Engineer: The site on this steroid delta-isomerase, from Propionibacteriales, mixes greasy strand residues with charged side chains and exposed backbone. A nanobody has to cover the nonpolar surface without stranding the polar groups around it.

The target sequence is: MPTRDQVEATVRQYVDAVGRQDLDATVALFAELARQEDPVGTPPNVGREAIRAFFTRANGVPFTTTLTGPLLVTGDHAAVHFTIEVDTGRAEPMVVRVIDLIRVDEDGLIADLRAVVDAG

The starting nanobody is: QVQLVESGGGLVQAGGSLKVSCAASGRTSRVYIMAWFRQAPGKEREFVSGIRVFGNTNYADSVKGRFTISRDNTKNTVSLQMDSLKPEDTAVYYCAAGERYLAVGPDEGDYGYWGQGTQVTVSS

Modelled complex:
């Protein structure tokens, strides 16, 4: 069982690394055989190679992330609310709201991630 | 509030390639999904391919491996590269856009905005 501090640190590092579009830092936070369902309802990415491919595609779009609610932790699970703001070059930005459900393993790495995406 | 304009249709010989494009204008900040549908004469309109703002794609089985959808979020355009074209691909190709992020798939009701279509004709 990871500590609460480990879970919080991993999740905060994840949102930060994603927002910086730092591909290596982002992928390094996942366990080798991690499962990422992003968004929920789509085929999951399993393992670092598939997860790297996912973020390579996503990082082709300029965006930033902002934590927008409490980070909730129970045991090895967390729920984190954040927004992704896509730079469209226009006055009205595109905003995507996300809650990630994350399980952190004994090594402090993301073992499971499920993204609930609110489109509007 | 969102207008979609297709371009790039035309006549091509079987085995050839063609790229169709769709430009979105108006209030595009909530256009989270874009898709191509097509309608051949005497048939119902069918899903071809769709894409979410962050690049996830969906393809009808009949076009997998031959068609590639792409999206440029800064220009609000979606393109469909069509390779190894067959006479069966002859249809009017419609661009569609929607605000329901999860819904990138064959259900036409998930797309609130539609273009006028562009004709693609594949000669044998």
């Amino acid at each position: 069982m990871p500590t609460r501090d480990q879970v919080e640190a991993t999740v905060r590092q994840y949102v930060d690394a994603v927002g910086r579009q730092d591909l290596d830092a982002t992928v390094a936070l996942f366990a080798e055989l991690a499962r990422q369902e992003d968004p929920v309802g789509t085929p999951p990415n399993v393992g670092r190679e598939a997860i790297r491919a996912f973020f390579t595609r996503a990082n082709g779009v300029p965006f930033t992330t902002t934590l927008t609610g409490p980070l909730l932790v129970t045991g090895d699970h967390a729920a984190v609310h954040f927004t992704i703001e896509v730079d469209t070059g226009r006055a009205e930005p595109m905003v995507v709201r996300v809650i990630d459900l994350i399980r952190v393993d004994e090594d402090g790495l993301i073992a499971d991630l499920r993204a609930v995406v609110d489109a509007g | 509030q969102v207008q979609l304009v297709e371009s790039g249709g035309g006549l091509v010989q079987a085995g050839g390639s063609l790229k169709v494009s769709c430009a979105a204008s108006g209030r595009t900040s909530r256009v989270y999904i874009m898709a191509w549908f097509r309608q051949a004469p005497g048939k119902e309109r069918e899903f071809v391919s769709g894409i979410r703002v962050f690049g996830n794609t969906n393809y009808a089985d009949s076009v997998k491996g031959r068609f590639t959808i792409s999206r440029d979020n800064t220009k609000n355009t979606v393109s469909l590269q069509m390779d190894s074209l067959k006479p069966e691909d002859t249809a009017v190709y419609y661009c569609a856009a929607g605000e329901r992020y999860l819904a990138v798939g064959p259900d036409e009701g998930d797309y609130g905005y539609w273009g006028q279509g562009t004709q693609v004709t594949v000669s044998s």

Analyst: Every structure and binding outcome here comes from a computed interface, not a measurement. Numbering runs sequentially along each chain, with no antibody scheme. Each variant is compared with the parent sequence, the best design up to that point.

Engineer: True or false: Y to Q at position 32, with G to Q at position 55, weakens predicted binding.

Analyst: True, it is predicted to weaken. The binder's Y32, in CDR1, lies against target M94, V96 and A119 and hydrogen bonds to the V95 backbone, while its G55, in CDR2, grazes target R57. The variant has no reliable pose. Losing the aromatic ring may be the cost, but the edits are not separated.

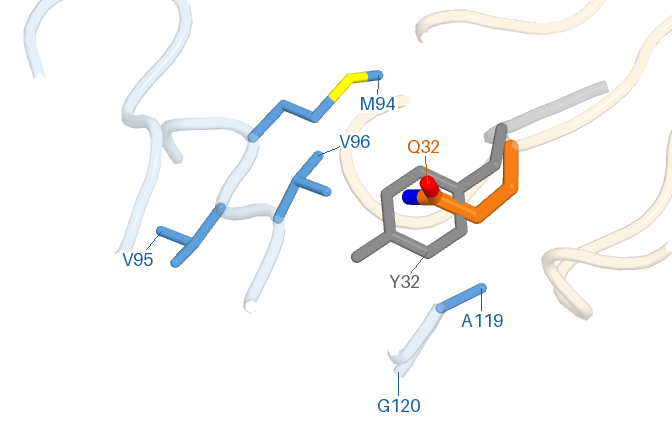
Y to Q at position 32, laid onto the parent's pose near target M94, V95, V96 and A119, with the old side chain gray, the new one orange and target residues blue. In every panel, a dashed line is a polar contact in that particular model; the text counts only contacts that most of the models share.

Engineer: What are R to M at position 27 and T to N at position 28 likely to do to binding?

Analyst: Likely diminish it. In CDR1, R27 brushes target E92, and T28 brushes target R90 and M94. The model cannot place the variant with confidence. Removing a positive charge near E92 could matter, though such light contacts explain little.

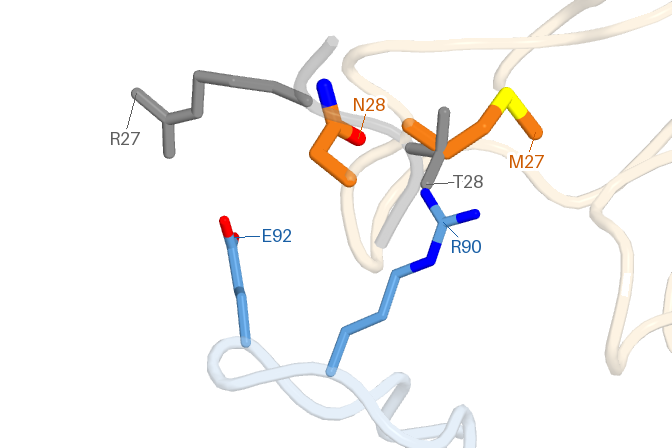
R to M at position 27 and T to N at position 28, laid onto the parent's pose near target R90 and E92.

Engineer: Claim: Y to L at position 32, with R to K at position 100, improves predicted binding. Agree or disagree?

Analyst: Disagree; it is predicted to bind worse. The binder's R100, in CDR3, only skims target A119, and lysine preserves its charge. Leucine is nonpolar but lacks tyrosine's flat ring and hydroxyl, so position 32 is the likelier cause. No dependable pose emerges to check that.

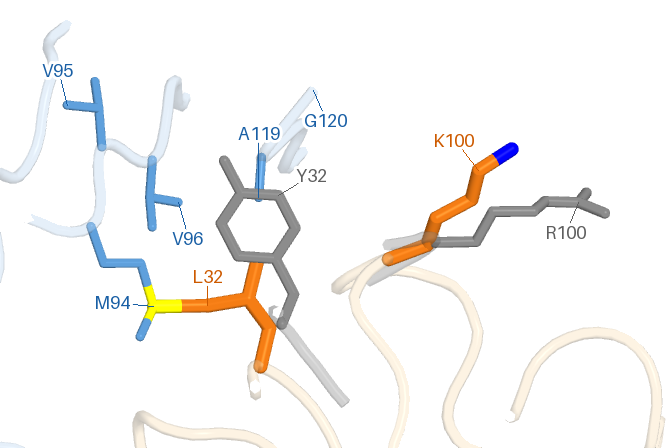
Y to L at position 32 and R to K at position 100, near target M94, V95, V96 and A119.

Engineer: Describe the predicted consequence of F to A at position 54 with G to R at position 55.

Analyst: Decline. The binder's F54, in CDR2, sits against target F63, I84, V86 and V96, a hydrophobic patch on the strands. Alanine would leave much of it uncovered, and the new arginine would put a positive charge near target R57. Either could hurt, and the variant's pose is uncertain.

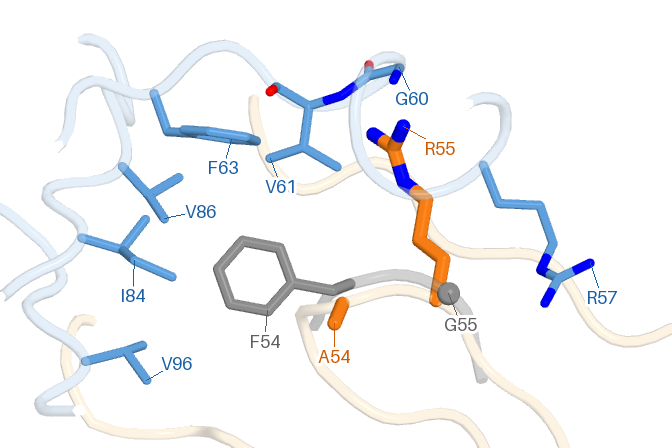
F to A at position 54 and G to R at position 55, laid onto the parent's pose near target R57, F63, I84, V86 and V96.

Engineer: With R to K at position 30 and F to L at position 54, is the variant predicted to bind less well than the parent sequence?

Analyst: No, it binds better in the model, and both edits carry forward. Position 30 has no lasting contact before or after. L54 keeps target F63, I84 and V86 but loses V96. Elsewhere, binder N56 now meets target F54, binder T74 meets target T88, and binder A103 meets target T42. The smaller leucine may let the loops settle differently, though it is not tested alone.

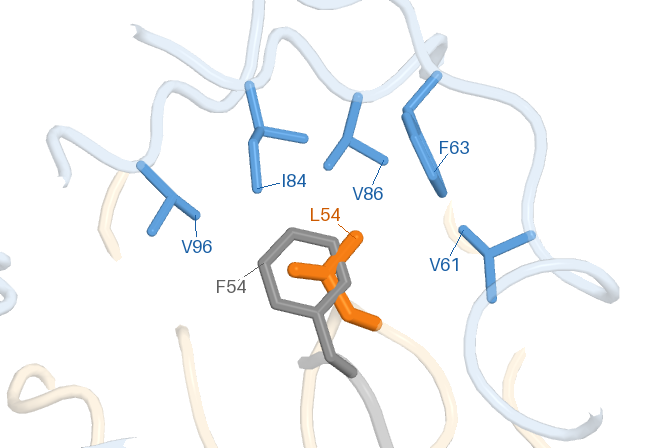
F to L at position 54, beside target F63, I84, V86 and V96.

Engineer: True or false: Y to P at position 32, with G to K at position 55, weakens predicted binding.

Analyst: True, and by a large margin, with no trustworthy pose. Proline removes the aromatic ring from the target's M94 to V96 stretch and constrains the CDR1 backbone. Lysine brings a positive charge to where glycine grazes target R57 and V61. Both are plausible liabilities.

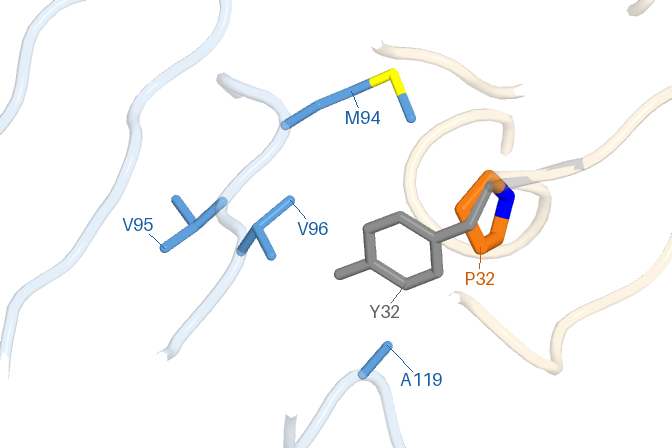
Y to P at position 32, laid onto the parent's pose near target M94, V95, V96 and A119.

Engineer: What is G to W at position 55 likely to do on its own?

Analyst: Likely diminish binding. Glycine makes only glancing contact with target R57 and V61, and the tryptophan variant has no settled pose. Perhaps the bulky indole cannot be accommodated among the neighbours it has in this parent sequence.

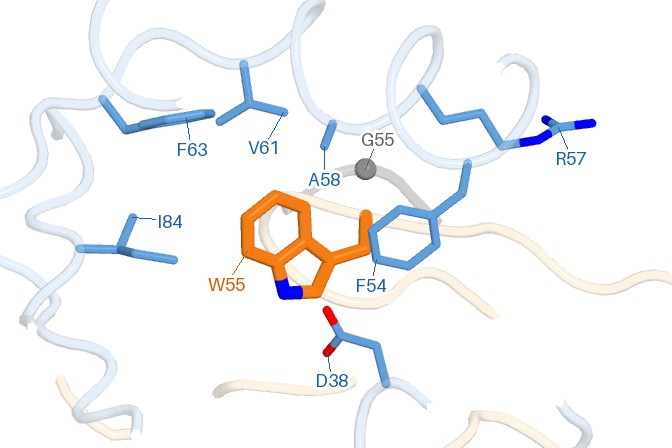
G to W at position 55, laid onto the parent's pose near target F54, R57, A58 and V61.

Engineer: Claim: V to R at position 31 improves predicted binding. Agree or disagree?

Analyst: Disagree; it is predicted to bind far worse. The binder's V31 only just reaches target M94, and the variant cannot be placed reliably. A long, charged side chain probably suits this largely nonpolar spot poorly, or disturbs the binder's adjacent Y32.

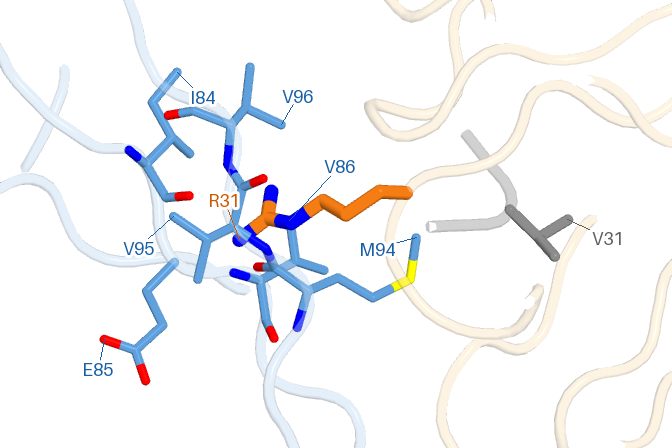
V to R at position 31, laid onto the parent's pose near target I84, V86, M94 and V96.

Engineer: What is the predicted consequence of T to M at position 28 with S to I at position 29?

Analyst: Decline, and a steep one. The binder's T28 skims target M94, while its S29 rests against target E92 and hydrogen bonds to it. Both edits replace a small hydroxyl side chain with a larger greasy one, which may strand that glutamate. The resulting pose is unresolved.

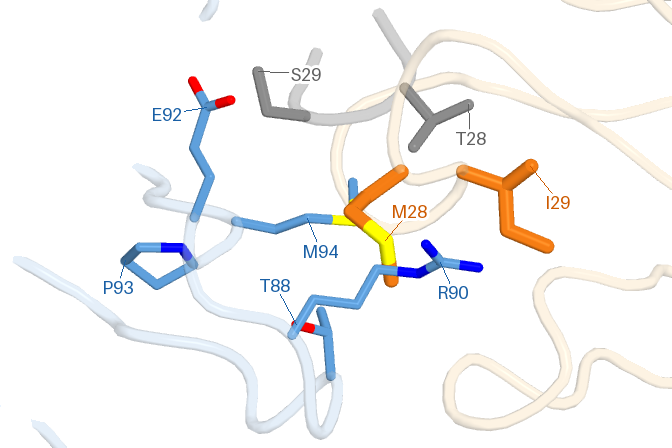
T to M at position 28 and S to I at position 29, laid onto the parent's pose near target R90, E92 and M94.

Engineer: With L to S at position 102 and G to D at position 112, is the variant predicted to bind less well than the parent sequence?

Analyst: No, it is predicted to bind better and becomes the parent sequence. Neither CDR3 position holds a steady target contact, before or after. Binder Y101 gains target D118, while binder A103 loses target T42. An indirect effect on loop shape is possible, but the contacts do not explain the gain.

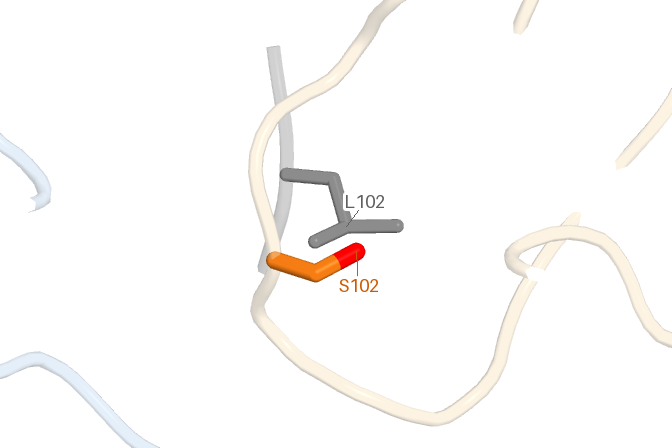
L to S at position 102, with no target residue close enough to draw.

Engineer: True or false: V to I at position 104 weakens predicted binding.

Analyst: False, it strengthens in the prediction, and the edit stays. This CDR3 position has no persistent target contact with either side chain. Isoleucine adds a single carbon, and the contacts offer no reason why that helps.

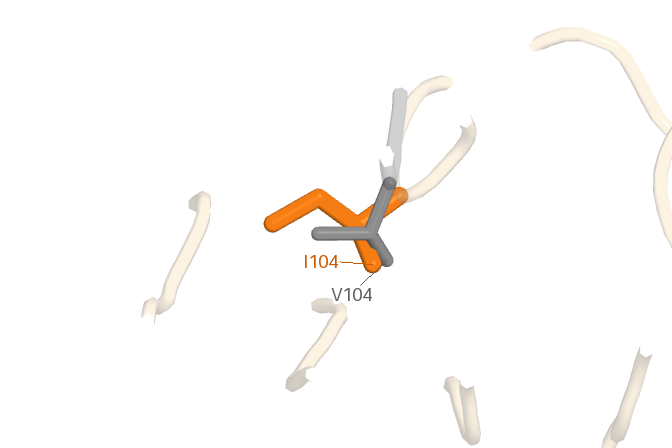
V to I at position 104, with no target residue close enough to draw.

Engineer: What are R to S at position 52 and G to W at position 55 likely to do to binding?

Analyst: Likely enhance it, so both carry forward. In CDR2, S52 gives up the arginine's contact with target P39, while W55 lies against target R57 and V61, where glycine only grazed. An indole suits both an arginine's flat end and a valine. Binder N73 now touches target T88, binder T74 trades packing there for a backbone hydrogen bond, and binder A103 reaches target G41, although binder Y101 loses target A119.

The same tryptophan lowers predicted binding in the earlier parent sequence. Shrinking position 52 may make room for it, but the three intervening CDR3 edits could also contribute.

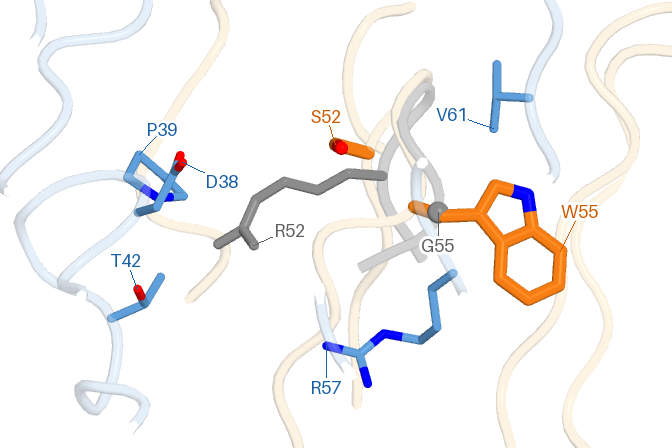
R to S at position 52 and G to W at position 55, near target P39, R57 and V61.

Engineer: Claim: N to A at position 56 improves predicted binding. Agree or disagree?

Analyst: Agree, it is predicted to bind better, and it is kept. The binder's N56 hydrogen bonds to the target's D38 backbone and leans on P39, whereas alanine only brushes target D38, P39 and F54. Binder T28 gains a hydrogen bond to target R90 and binder N58 meets target P43, while binder Y32 loses a bond to the target's G120 backbone. A smaller residue may let the nanobody seat better overall, outweighing the lost bonds.

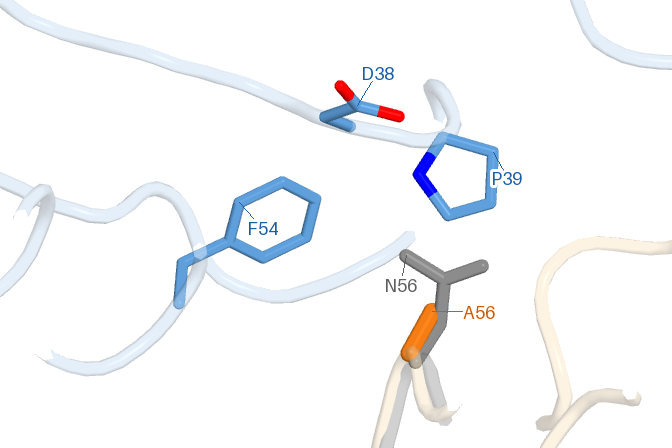
N to A at position 56, beside target D38, P39 and F54.

Engineer: Give a verdict on the predicted consequence of Y to G at position 101 with A to W at position 103.

Analyst: Decline, a large one. The binder's Y101 covers target V96, V117 and D118, but glycine merely skims V117, D118 and A119. W103 touches target G41, just as alanine does. Binder Y32 gains target V117 but loses M94 and V95, including the backbone hydrogen bond, and binder I104 picks up target T42. Y101 may therefore help hold Y32 in place, though the tryptophan could share the blame.

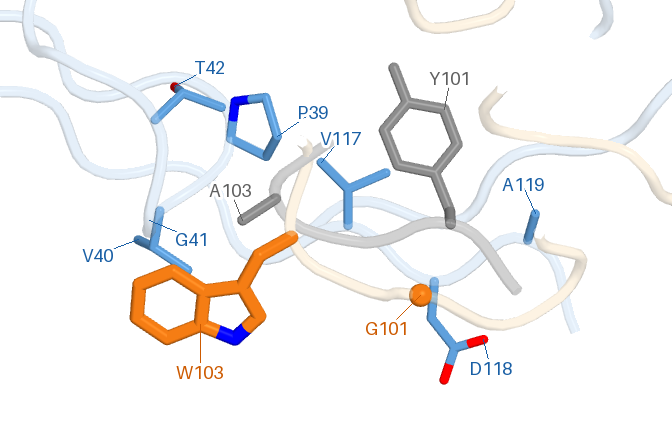
Y to G at position 101 and A to W at position 103, near target G41, V117, D118 and A119.

Engineer: With T to Q at position 28 and S to E at position 29, is the variant predicted to bind less well than the parent sequence?

Analyst: Yes, far less well in the model. Q28 still touches target R90 but loses threonine's hydrogen bond. The binder's S29 by now only brushes target R90 and M94, and its replacement puts a negative charge near target E92. Binder T74 also loses its bond to the target's T88 backbone. Repulsion and lost bonds probably add up.

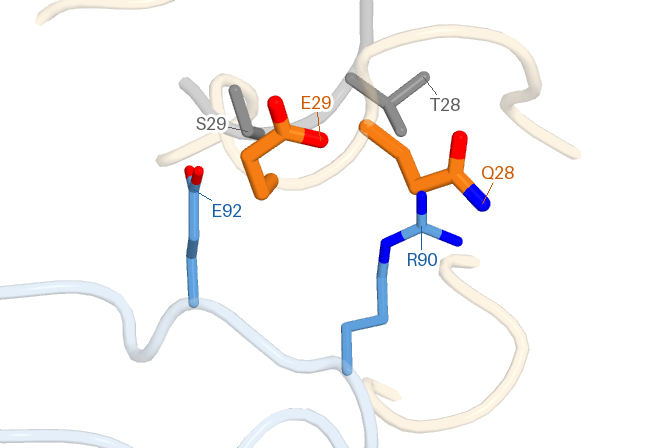
T to Q at position 28 and S to E at position 29, beside target R90 and E92.

Engineer: True or false: V to T at position 53 weakens predicted binding.

Analyst: True, it is predicted to weaken sharply, with no credible pose. The binder's V53 nestles against target V86 and M94. Threonine has nearly the same shape but swaps a methyl for a hydroxyl, which suggests that this spot penalizes a polar group.

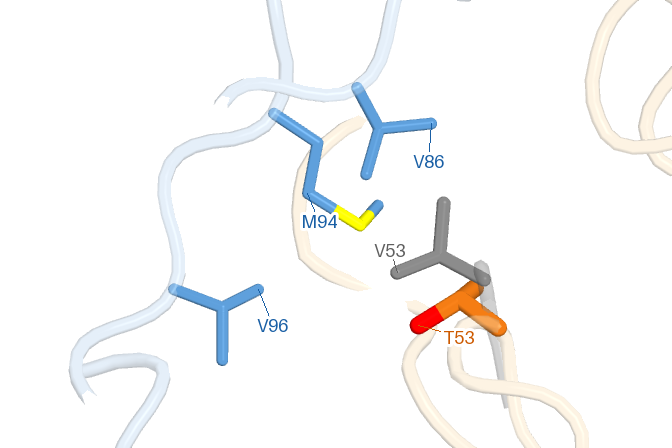
V to T at position 53, laid onto the parent's pose near target V86, M94 and V96.

Engineer: What are L to V at position 54 and N to F at position 58 likely to do to binding?

Analyst: Likely diminish it greatly. In this parent sequence, L54 reaches target F63, I84, V86 and again V96, and N58 rests on target P43. Valine may be too short for the patch, and phenylalanine may crowd the proline. Without a reliable pose or separate edits, the cause stays open.

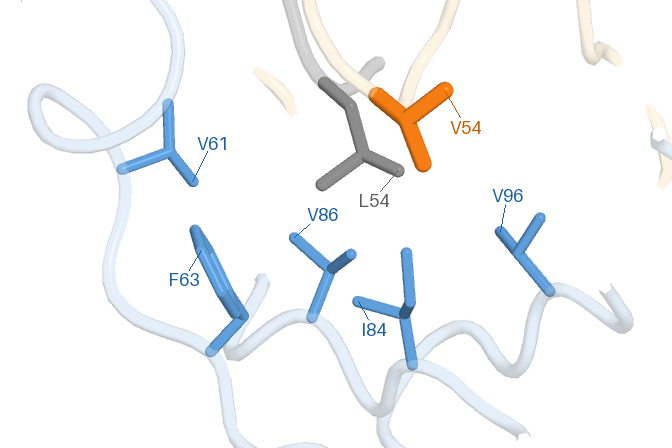
L to V at position 54, laid onto the parent's pose near target F63, I84, V86 and V96.

Engineer: Claim: Y to R at position 32, with W to Y at position 55, improves predicted binding. Agree or disagree?

Analyst: Disagree; it is predicted to bind far worse, and its pose is uncertain. Arginine puts a charge where tyrosine covers target M94, V95, V96 and A119. The binder's W55 lies against target R57 and V61, with a backbone hydrogen bond to R57, and a smaller ring may cover them less well. Every variant replacing Y32 fares worse, but each carries a second edit.

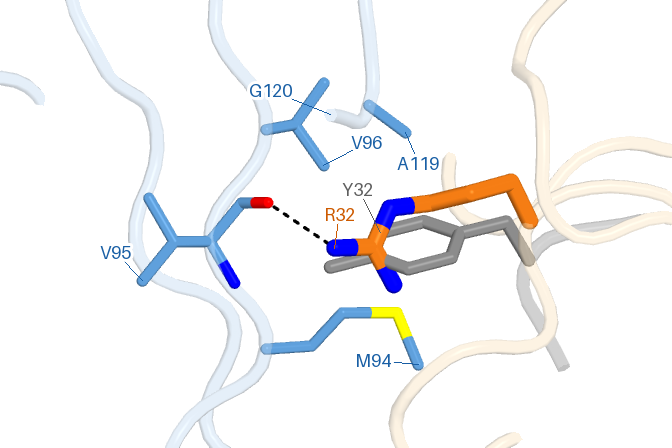
Y to R at position 32, laid onto the parent's pose near target M94, V95, V96 and A119.

Engineer: Which design comes out best overall?

Analyst: The one reached with N to A at position 56, which also carries K30, S52, L54, W55, S102, I104 and D112. It is predicted to bind far better than the start, with a confidently modelled interface.

Its sequence is: QVQLVESGGGLVQAGGSLKVSCAASGRTSKVYIMAWFRQAPGKEREFVSGISVLWATNYADSVKGRFTISRDNTKNTVSLQMDSLKPEDTAVYYCAAGERYSAIGPDEGDYDYWGQGTQVTVSS

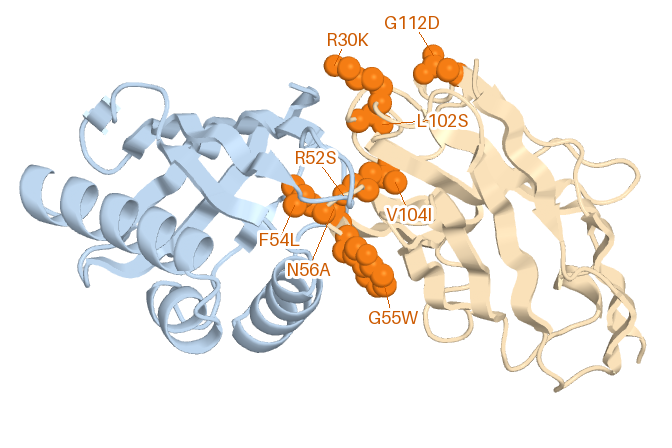
The whole final complex, with the target pale blue, the binder pale orange and side chains that differ from the start as orange spheres.

Engineer: So what does this target want from a binder?

Analyst: The predictions favor a nonpolar core on the target's strands: binder V53 against V86 and M94, and binder L54 against F63, I84, V86 and V96. They favor tyrosines at binder positions 32 and 101, the first over target M94 to V96 and bonded to the V95 backbone, the second over V96, V117 and D118. Tryptophan at binder position 55 suits target R57 and V61, but is favored only in designs with serine at 52. Alanine is preferred to asparagine at 56.

At the rim, they favor modest polar side chains: binder T28 and framework N76 bond to target R90, binder T57 to target R57, and framework T74 to the target's T88 backbone.

They disfavor a hydroxyl at binder position 53 and arginine at 31. With less certainty, because those edits come in pairs, avoid losing either tyrosine, going smaller than leucine at 54, or placing a positive charge at 55 or a greasy or acidic residue at 29.